Interviewer: The target is the bacterial ethanolamine utilization protein EutN.

Its sequence is: MLLGKVIGNVVATRKDETLVGTKMLITLPVDLDGNPAGQPFVAVDTVGAGVGELVLYVTGSVAPFAVRRGEVPIDAAIIGIVDKLEWQRS

The starting minibinder is: HPRRVFVRSITMRTGIDKSRLYALGEEFIEMIERILGIRVIAREAELREAPDSARLSLRLPWEGGRNPVLAALIWTQSGDRKTLTLEAILID

Computed backbone of the complex, before any changes:
């Protein structure tokens, strides 16, 4: 479970038909301070996130839980649009 | 003085059903371990459900820690809108 910032859409001439009704978003991993924490990657959007939004995503074995059933070739899924984040370190 | 690190809340709109809370709990534990630099050694969980809500409460003892991490995943639904709140508290 990781934080990311949506930085763009996937623009493609074709999409996998099992993803009909699902968008693919270019997602930048971020830390709790909003700083980049890795390289951008493509995630399946199940929640209608837009560019500039803070999201929570999952990778690997749990990513299929975020996407509707079927054979979906996904590496990561956006599971939520973060509305509020409060984090303190002492 | 004790050191405290807590996520007061991460509140999000989600499409995830409450039936997935145990799996999300494991993902949240991994996030907690990464943020705090700790290794959780046990998972004490309690799930409470209602028609439009669910709470997974977690008590997470960790290697070398005096106090467990207390965490919760709180799922609510109002109409067609689903909300997930993640909470974690550590007082060490």
């Amino acid at each position: 479970m990781l934080l990311g910032k949506v930085i763009g859409n996937v623009v493609a001439t074709r999409k996998d038909e099992t993803l009909v009704g699902t968008k693919m978003l270019i997602t930048l991993p971020v830390d709790l301070d909003g700083n980049p924490a890795g390289q951008p990657f493509v995630a399946v959007d199940t929640v209608g996130a837009g560019v500039g939004e803070l999201v929570l995503y999952v990778t690997g074995s749990v990513a299929p839980f975020a996407v509707r059933r079927g054979e979906v070739p996904i590496d990561a899924a956006i599971i939520g649009i973060v509305d509020k984040l409060e984090w303190q370190r002492s | 003085h004790p050191r405290r690190v807590f996520v007061r809340s991460i509140t999000m709109r989600t499409g995830i059903d409450k039936s997935r809370l145990y799996a999300l709990g494991e993902e949240f534990i991994e996030m907690i371990e990464r943020i705090l630099g700790i290794r959780v050694i046990a998972r004490e969980a309690e799930l409470r459900e209602a028609p439009d809500s669910a709470r997974l409460s977690l008590r997470l003892p960790w290697e070398g820690g005096r106090n467990p991490v207390l965490a919760a995943l709180i799922w609510t639904q109002s109409g067609d809108r689903k909300t997930l709140t993640l909470e974690a508290i550590l007082i060490d």

The structures and binding effects here are model predictions, so experiments might show something different.

What does Val7Thr do in the binder's first strand?

Designer: It is expected to leave binding about the same. Valine rests against the target's Trp87, and threonine trades that contact for a backbone hydrogen bond with Gln88. The binder's Val5 also gains a backbone bond to the target's Ser90, but the starting design remains the parent.

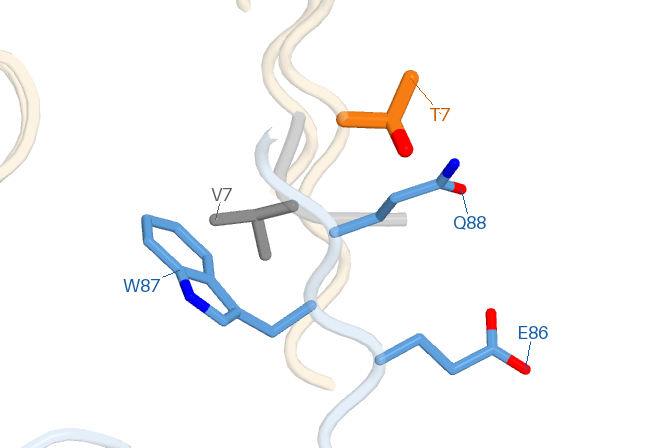
Val7Thr near the target's Glu86, Trp87 and Gln88, with the old side chain gray, the new one orange and target residues blue. Here and below, any dashes link polar atoms that lie close in one sampled model; the text counts only contacts that most of the models share.

Interviewer: What about Arg20Ser, in the first helix?

Designer: No real change is predicted, so it is not kept. Arginine lies against the target's Phe65, while the shorter serine finds no lasting partner. That contact appears dispensable.

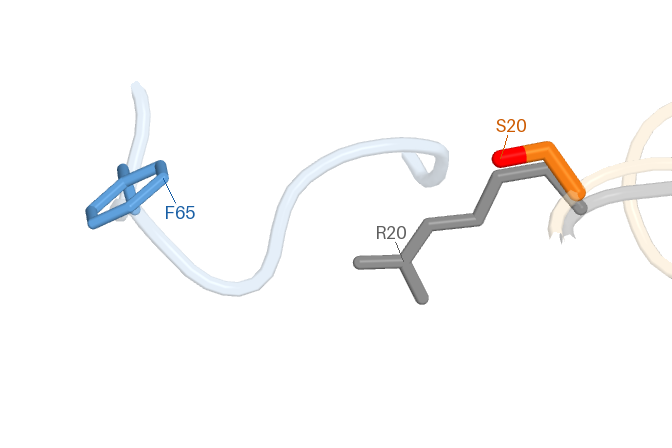
Arg20Ser beside the target's Phe65.

Interviewer: And Met31Phe/Arg34Asp, in the same helix?

Designer: This mutant is expected to match the parent, which stays. Methionine reaches the target's Met1, Leu3 and Leu56, whereas the more rigid phenylalanine keeps only Met1. Aspartate gives up arginine's hydrogen bond to the Met1 backbone and its contact with Leu2. The contacts do not explain why these losses are tolerated.

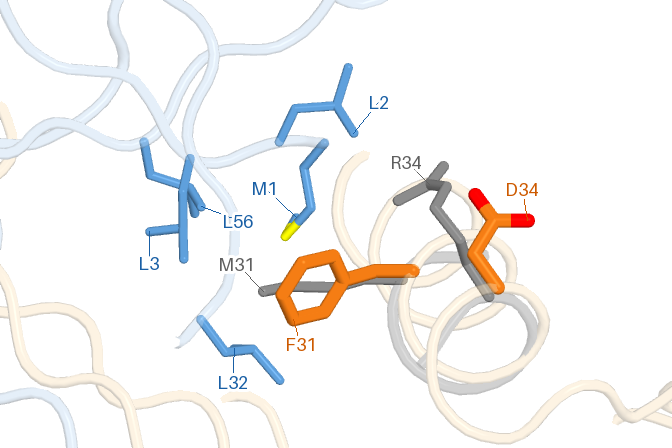
Met31Phe/Arg34Asp with the target's Met1, Leu2, Leu3, Leu32 and Leu56.

Interviewer: How does Arg4Lys fare, early in the first strand?

Designer: It is predicted to be neutral and is set aside. The positive charge remains, but the backbone hydrogen bond with the target's Ser90 fades to a glancing contact. The binder's Met31 also loses touch with the target's Leu3.

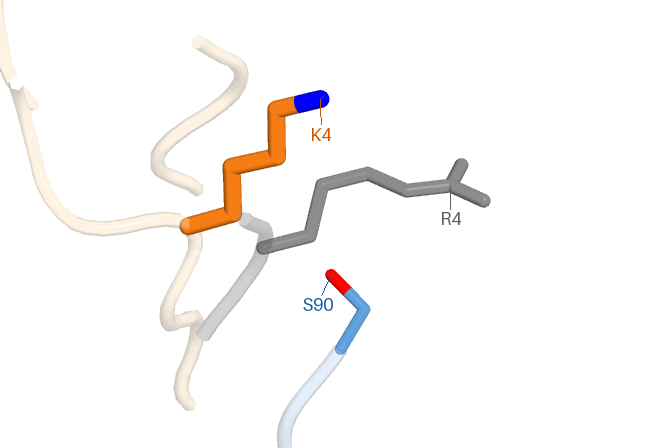
Arg4Lys next to the target's Ser90.

Interviewer: What happens with Arg13Leu, at the other end of that strand?

Designer: The mutant is expected to be a weaker binder and is dropped. Arginine forms salt bridges with the target's Glu53 and Asp83, pairs its backbone with Ile81, and lies along Ile81 and Asp83. The mutant's position on the target is uncertain, so its contacts are unknown. A plausible cause is that leucine offers those acidic residues no positive charge.

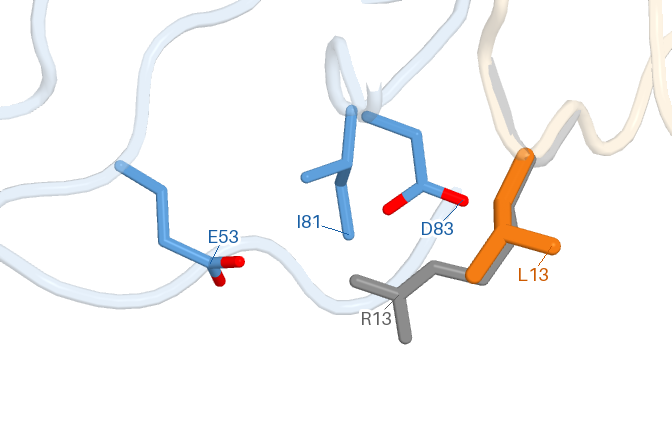
Arg13Leu with the target's Glu53, Ile81 and Asp83.

Interviewer: And Ile16Ala, in the loop after the strand?

Designer: Predicted binding holds level, and the parent is unchanged. Alanine loses isoleucine's hydrophobic contact with the target's Ile79. Meanwhile the binder's Glu27 gains a backbone hydrogen bond with the target's Met1, which may offset the loss.

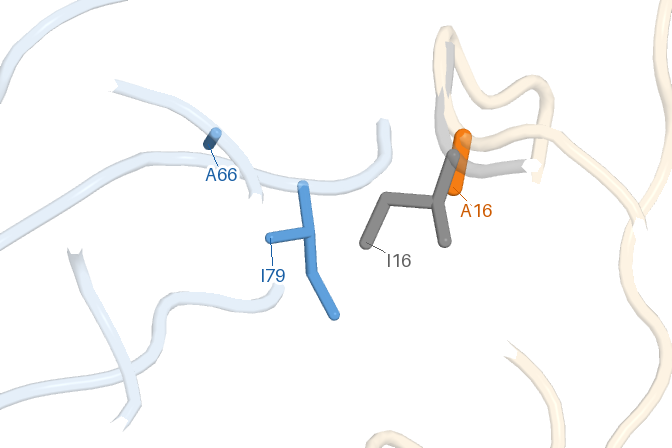
Ile16Ala near the target's Ala66 and Ile79.

Interviewer: Ser9Arg/Ile35Leu changes the first strand and the first helix together. What follows?

Designer: The pair is expected neither to help nor to hurt, and is not carried forward. Arginine keeps serine's backbone bond with the target's Glu86 and adds a salt bridge to it. Leucine retains isoleucine's contact with the target's Leu32 but loses Trp87, and the binder's Val5 gains a backbone bond to the target's Ser90. These effects may cancel, or each may be small.

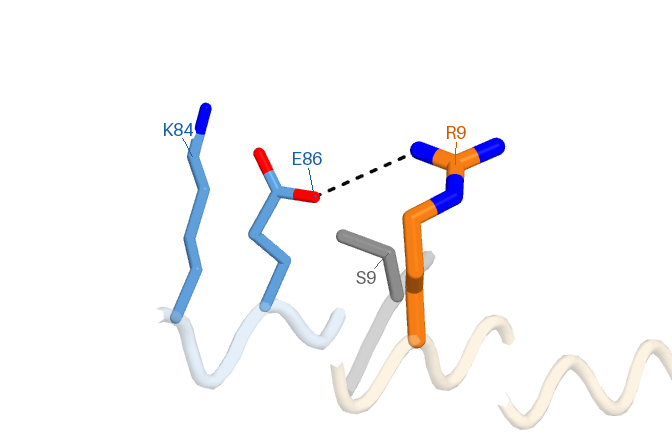
Ser9Arg with the target's Lys84 and Glu86.

Interviewer: What does Glu27Gly/Phe28Leu do in the first helix?

Designer: It makes little predicted difference, so the parent stands. Glutamate hydrogen-bonds to the backbone of the target's Met1 and contacts Met1, Val58 and Val62, while phenylalanine also leans on Met1. The smaller replacements only graze Met1, and the binder's Leu86 loses it too, although its Val5 settles against the target's Ser90. This part of the helix seems forgiving.

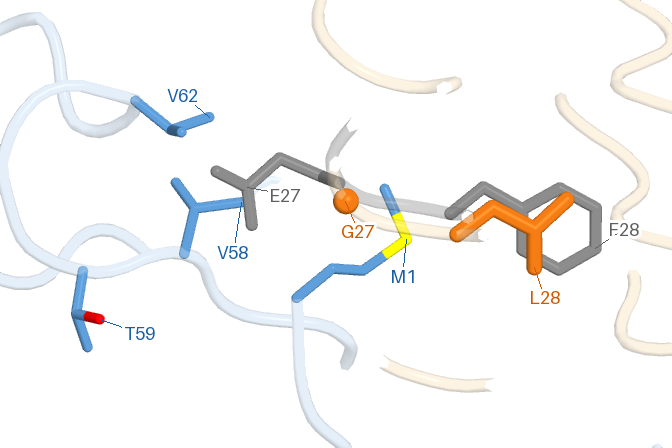
Glu27Gly/Phe28Leu with the target's Met1, Val58, Thr59 and Val62.

Interviewer: Back in the first strand, what about Val7Asp?

Designer: This mutant is expected to be a stronger binder and becomes the parent. Valine's contact with the target's Trp87 gives way to a backbone hydrogen bond with Gln88 and close packing against it. The binder's Met31 loses the target's Leu3. Threonine makes the same backbone bond without benefit, so the bond alone is not the explanation; aspartate's fit against Gln88 may be the difference.

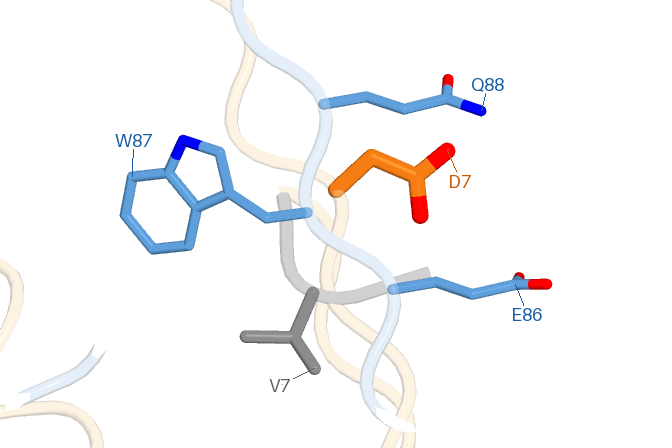
Val7Asp alongside the target's Glu86, Trp87 and Gln88.

Interviewer: On that parent, how does Arg4Leu/Leu86Lys fare, in the first and fifth strands?

Designer: It is expected to hurt badly and is discarded. In the parent, the binder's Arg4 only skims the target's Arg89 and Ser90, while its Leu86 sits against the target's Met1. No reliable arrangement emerges for the mutant. Putting a charge into a hydrophobic contact could be costly, but neither mutation is seen alone, so the blame cannot be assigned.

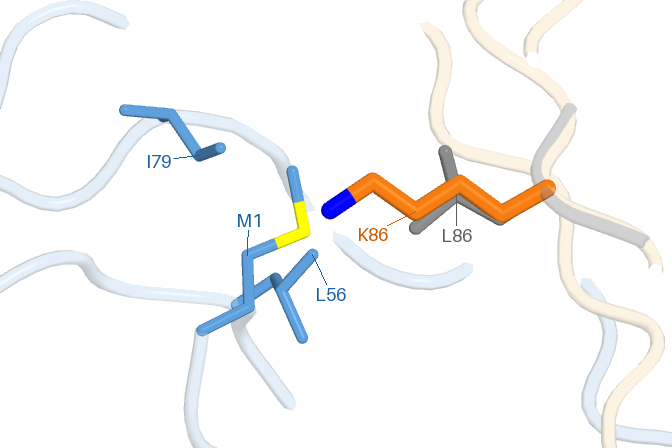
Leu86Lys, overlaid on the parent's pose, with the target's Met1, Leu56 and Ile79.

Interviewer: What does Arg13Trp do?

Designer: Weaker binding is expected, so arginine stays. Tryptophan preserves the strand's backbone bond with the target's Ile81, but loses the salt bridges to Glu53 and Asp83 along with arginine's packing. Aromatic bulk seems a poor substitute for charge at this acidic site.

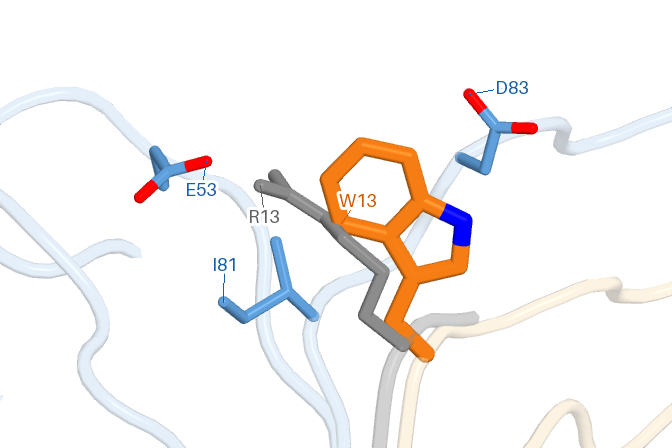
Arg13Trp near the target's Glu53, Ile81 and Asp83.

Interviewer: And Ile10Glu, in the same strand?

Designer: That mutant is expected to be a much weaker binder and is rejected. Isoleucine nestles against the target's Val82 and Leu85. With glutamate, the binder cannot be placed with any certainty. The likely difficulty is burying a carboxylate against hydrophobic side chains, which cannot replace the water it gives up.

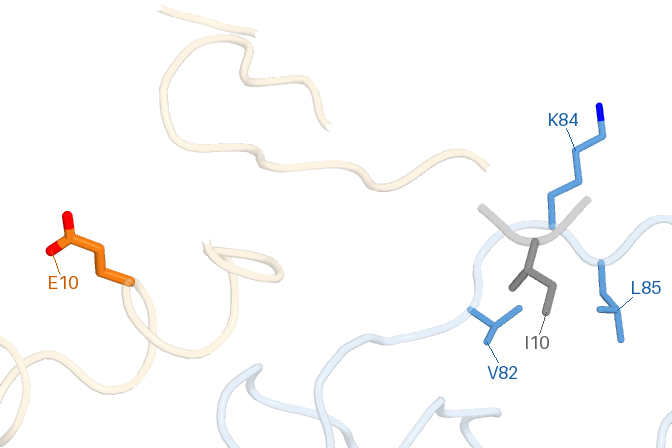
Ile10Glu, overlaid on the parent's pose, with the target's Val82, Lys84 and Leu85.

Interviewer: How about Arg13Gln?

Designer: It is expected to hurt, leaving the parent in place. Glutamine keeps the backbone bond with the target's Ile81 and hydrogen-bonds to Asp83, but cannot form salt bridges. Leucine, tryptophan and glutamine differ in shape and polarity, yet all are uncharged and all fall short, which suggests that arginine's charge matters.

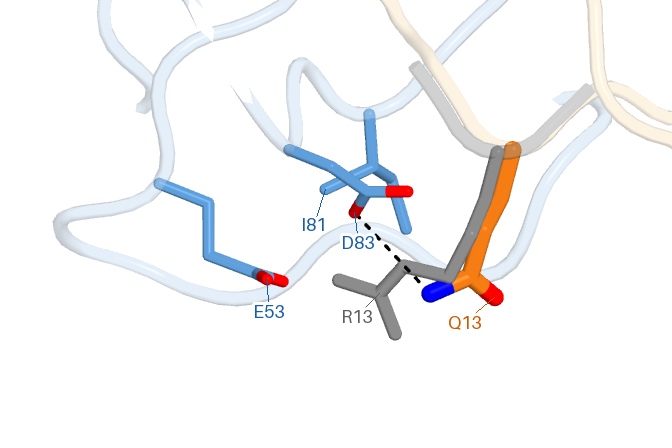
Arg13Gln beside the target's Glu53, Ile81 and Asp83.

Interviewer: What does Ser9Arg do by itself?

Designer: Binding is expected to stay much the same, so serine remains. The backbone bond with the target's Glu86 persists, and arginine again adds a salt bridge. An ion pair can cost about as much in lost hydration and flexibility as it returns, which may be the case here.

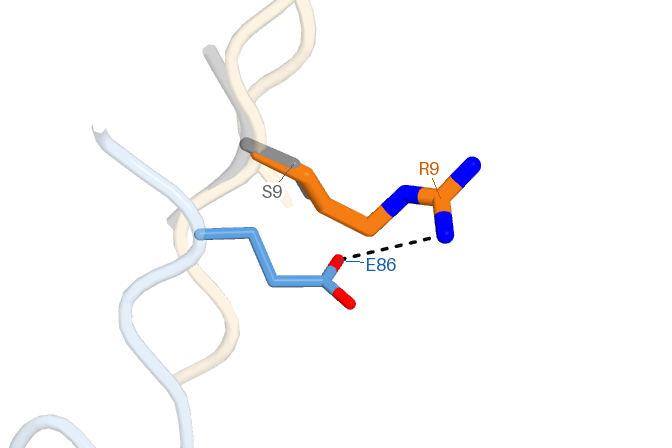
Ser9Arg next to the target's Glu86.

Interviewer: And Gly15Asn, in the loop after the first strand?

Designer: This mutation is expected to help, and it joins Val7Asp in the parent. Glycine only brushes the target's Thr46, Val47 and Ile79. Asparagine makes a hydrogen bond to the Thr46 backbone. Its short polar side chain probably anchors the loop where glycine has no side chain to offer.

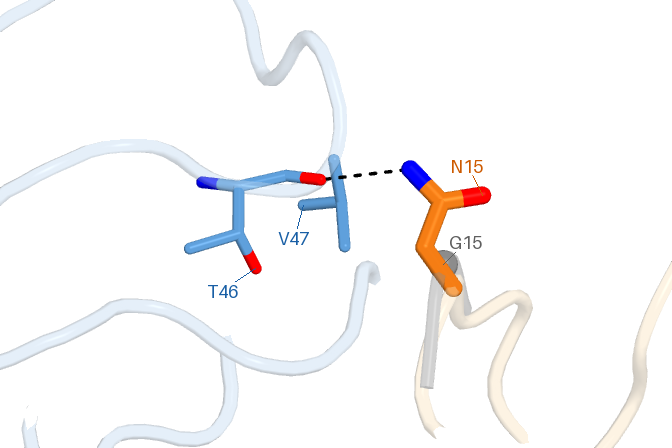
Gly15Asn with the target's Thr46 and Val47.

Interviewer: What comes of Val5Glu, early in the first strand?

Designer: The prediction is essentially unchanged, and the mutation is not kept. Valine has no persistent partner in this parent, and glutamate makes only faint contact with the target's Ser90. The binder's Phe6 picks up the target's Trp87, while its Glu27 loses a backbone bond with the target's Met1.

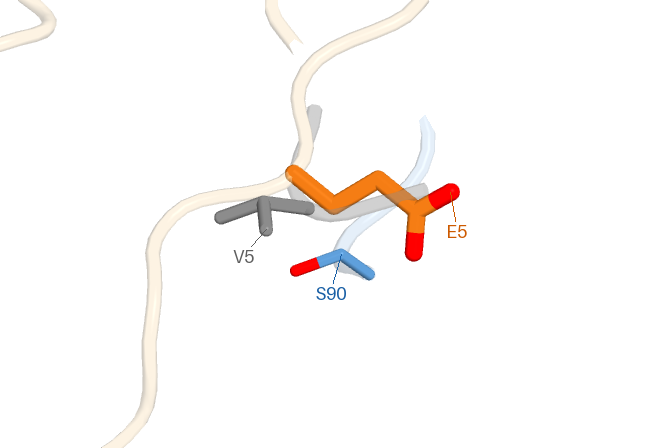
Val5Glu near the target's Ser90.

Interviewer: How does Arg8Leu/Ser9Arg fare, in the middle of that strand?

Designer: The mutant is expected to be a much stronger binder and becomes the parent. Before the change, the binder's Arg8 lies against the target's Leu32 and Trp87; leucine only lightly meets Leu32, Leu85, Glu86 and Trp87. Arg9 keeps serine's backbone bond with the target's Glu86, this time without a salt bridge. The binder's Val5 and Ile35 gain backbone hydrogen bonds to the target's Ser90 and Arg89 respectively, while its Glu27 loses one with the target's Met1.

Ser9Arg alone is neutral on an earlier parent, which points to leucine or the combination. Leucine may suit these largely hydrophobic surroundings better than a charged residue, but the contacts do not account for so large a gain.

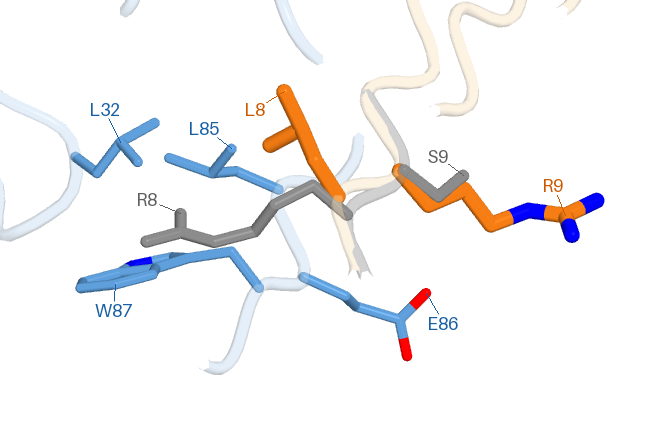
Arg8Leu/Ser9Arg with the target's Leu32, Leu85, Glu86 and Trp87.

Interviewer: What about Arg9Ser/Thr11Pro, also in the first strand?

Designer: The pair is expected to hurt greatly and is not adopted. Position 9 loses its backbone bond with the target's Glu86. Threonine's backbone pairs with the target's Asp83 and Lys84; proline rests against them but bonds only to Asp83. The binder's Val5, Thr14 and Asn15 also lose hydrogen bonds to the target's Ser90, Ile79 and Thr46. New packing of the binder's Phe6, Leu8 and Met12 against the target's Trp87, Leu85 and Ile81 does not compensate.

Proline has no backbone amide hydrogen to donate, so it plausibly disrupts the strand pairing, though its effect is not separated from that of Arg9Ser.

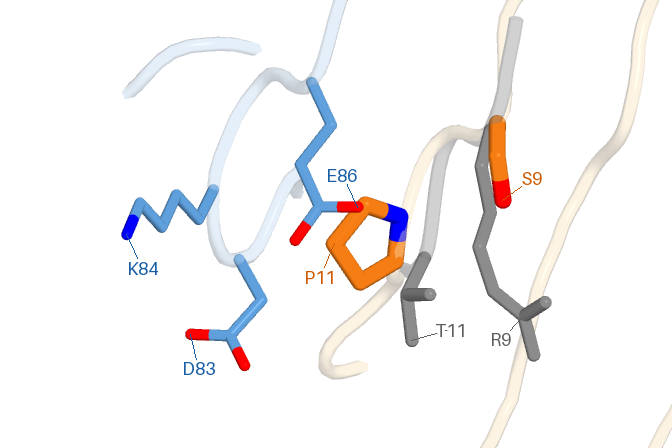
Arg9Ser/Thr11Pro with the target's Asp83, Lys84 and Glu86.

Interviewer: Which design comes out best overall?

Designer: The one carrying Val7Asp/Arg8Leu/Ser9Arg/Gly15Asn. It is expected to be a much stronger binder than the starting design, and its interface is predicted with confidence.

Its sequence is: HPRRVFDLRITMRTNIDKSRLYALGEEFIEMIERILGIRVIAREAELREAPDSARLSLRLPWEGGRNPVLAALIWTQSGDRKTLTLEAILID

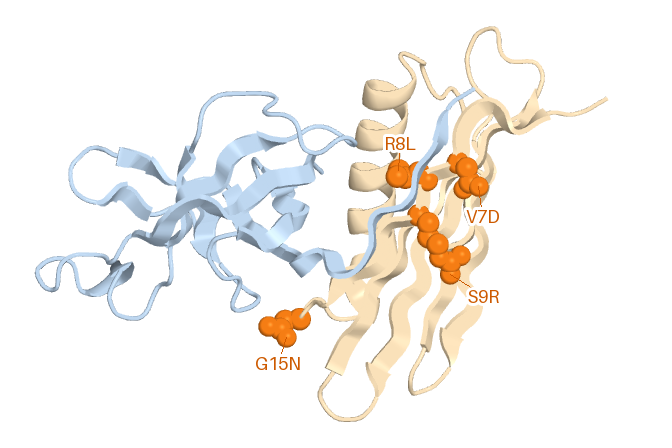
The whole final complex, with the target pale blue, the binder pale orange and the side chains that differ from the start as orange spheres.

Interviewer: What does this target want from a binder?

Designer: The predictions favor a strand whose backbone pairs with the target from Ile81 to Ser90. On that strand, they favor a hydrophobic residue like Ile10 against the target's Val82 and Leu85, and a positively charged Arg13 at the target's Glu53 and Asp83. They also prefer the binder's Asp7 beside the target's Gln88, its Leu8 and Arg9 together, and its polar Asn15 reaching the target's Thr46 backbone.

The binder's first helix covers the target's Met1 but tolerates the substitutions tried, and an added salt bridge to the target's Glu86 brings no predicted gain by itself. In the binder, the predictions argue against an acidic residue at position 10 and an uncharged one at 13. Proline at 11 and lysine at 86 also look risky, though each appears only alongside another mutation.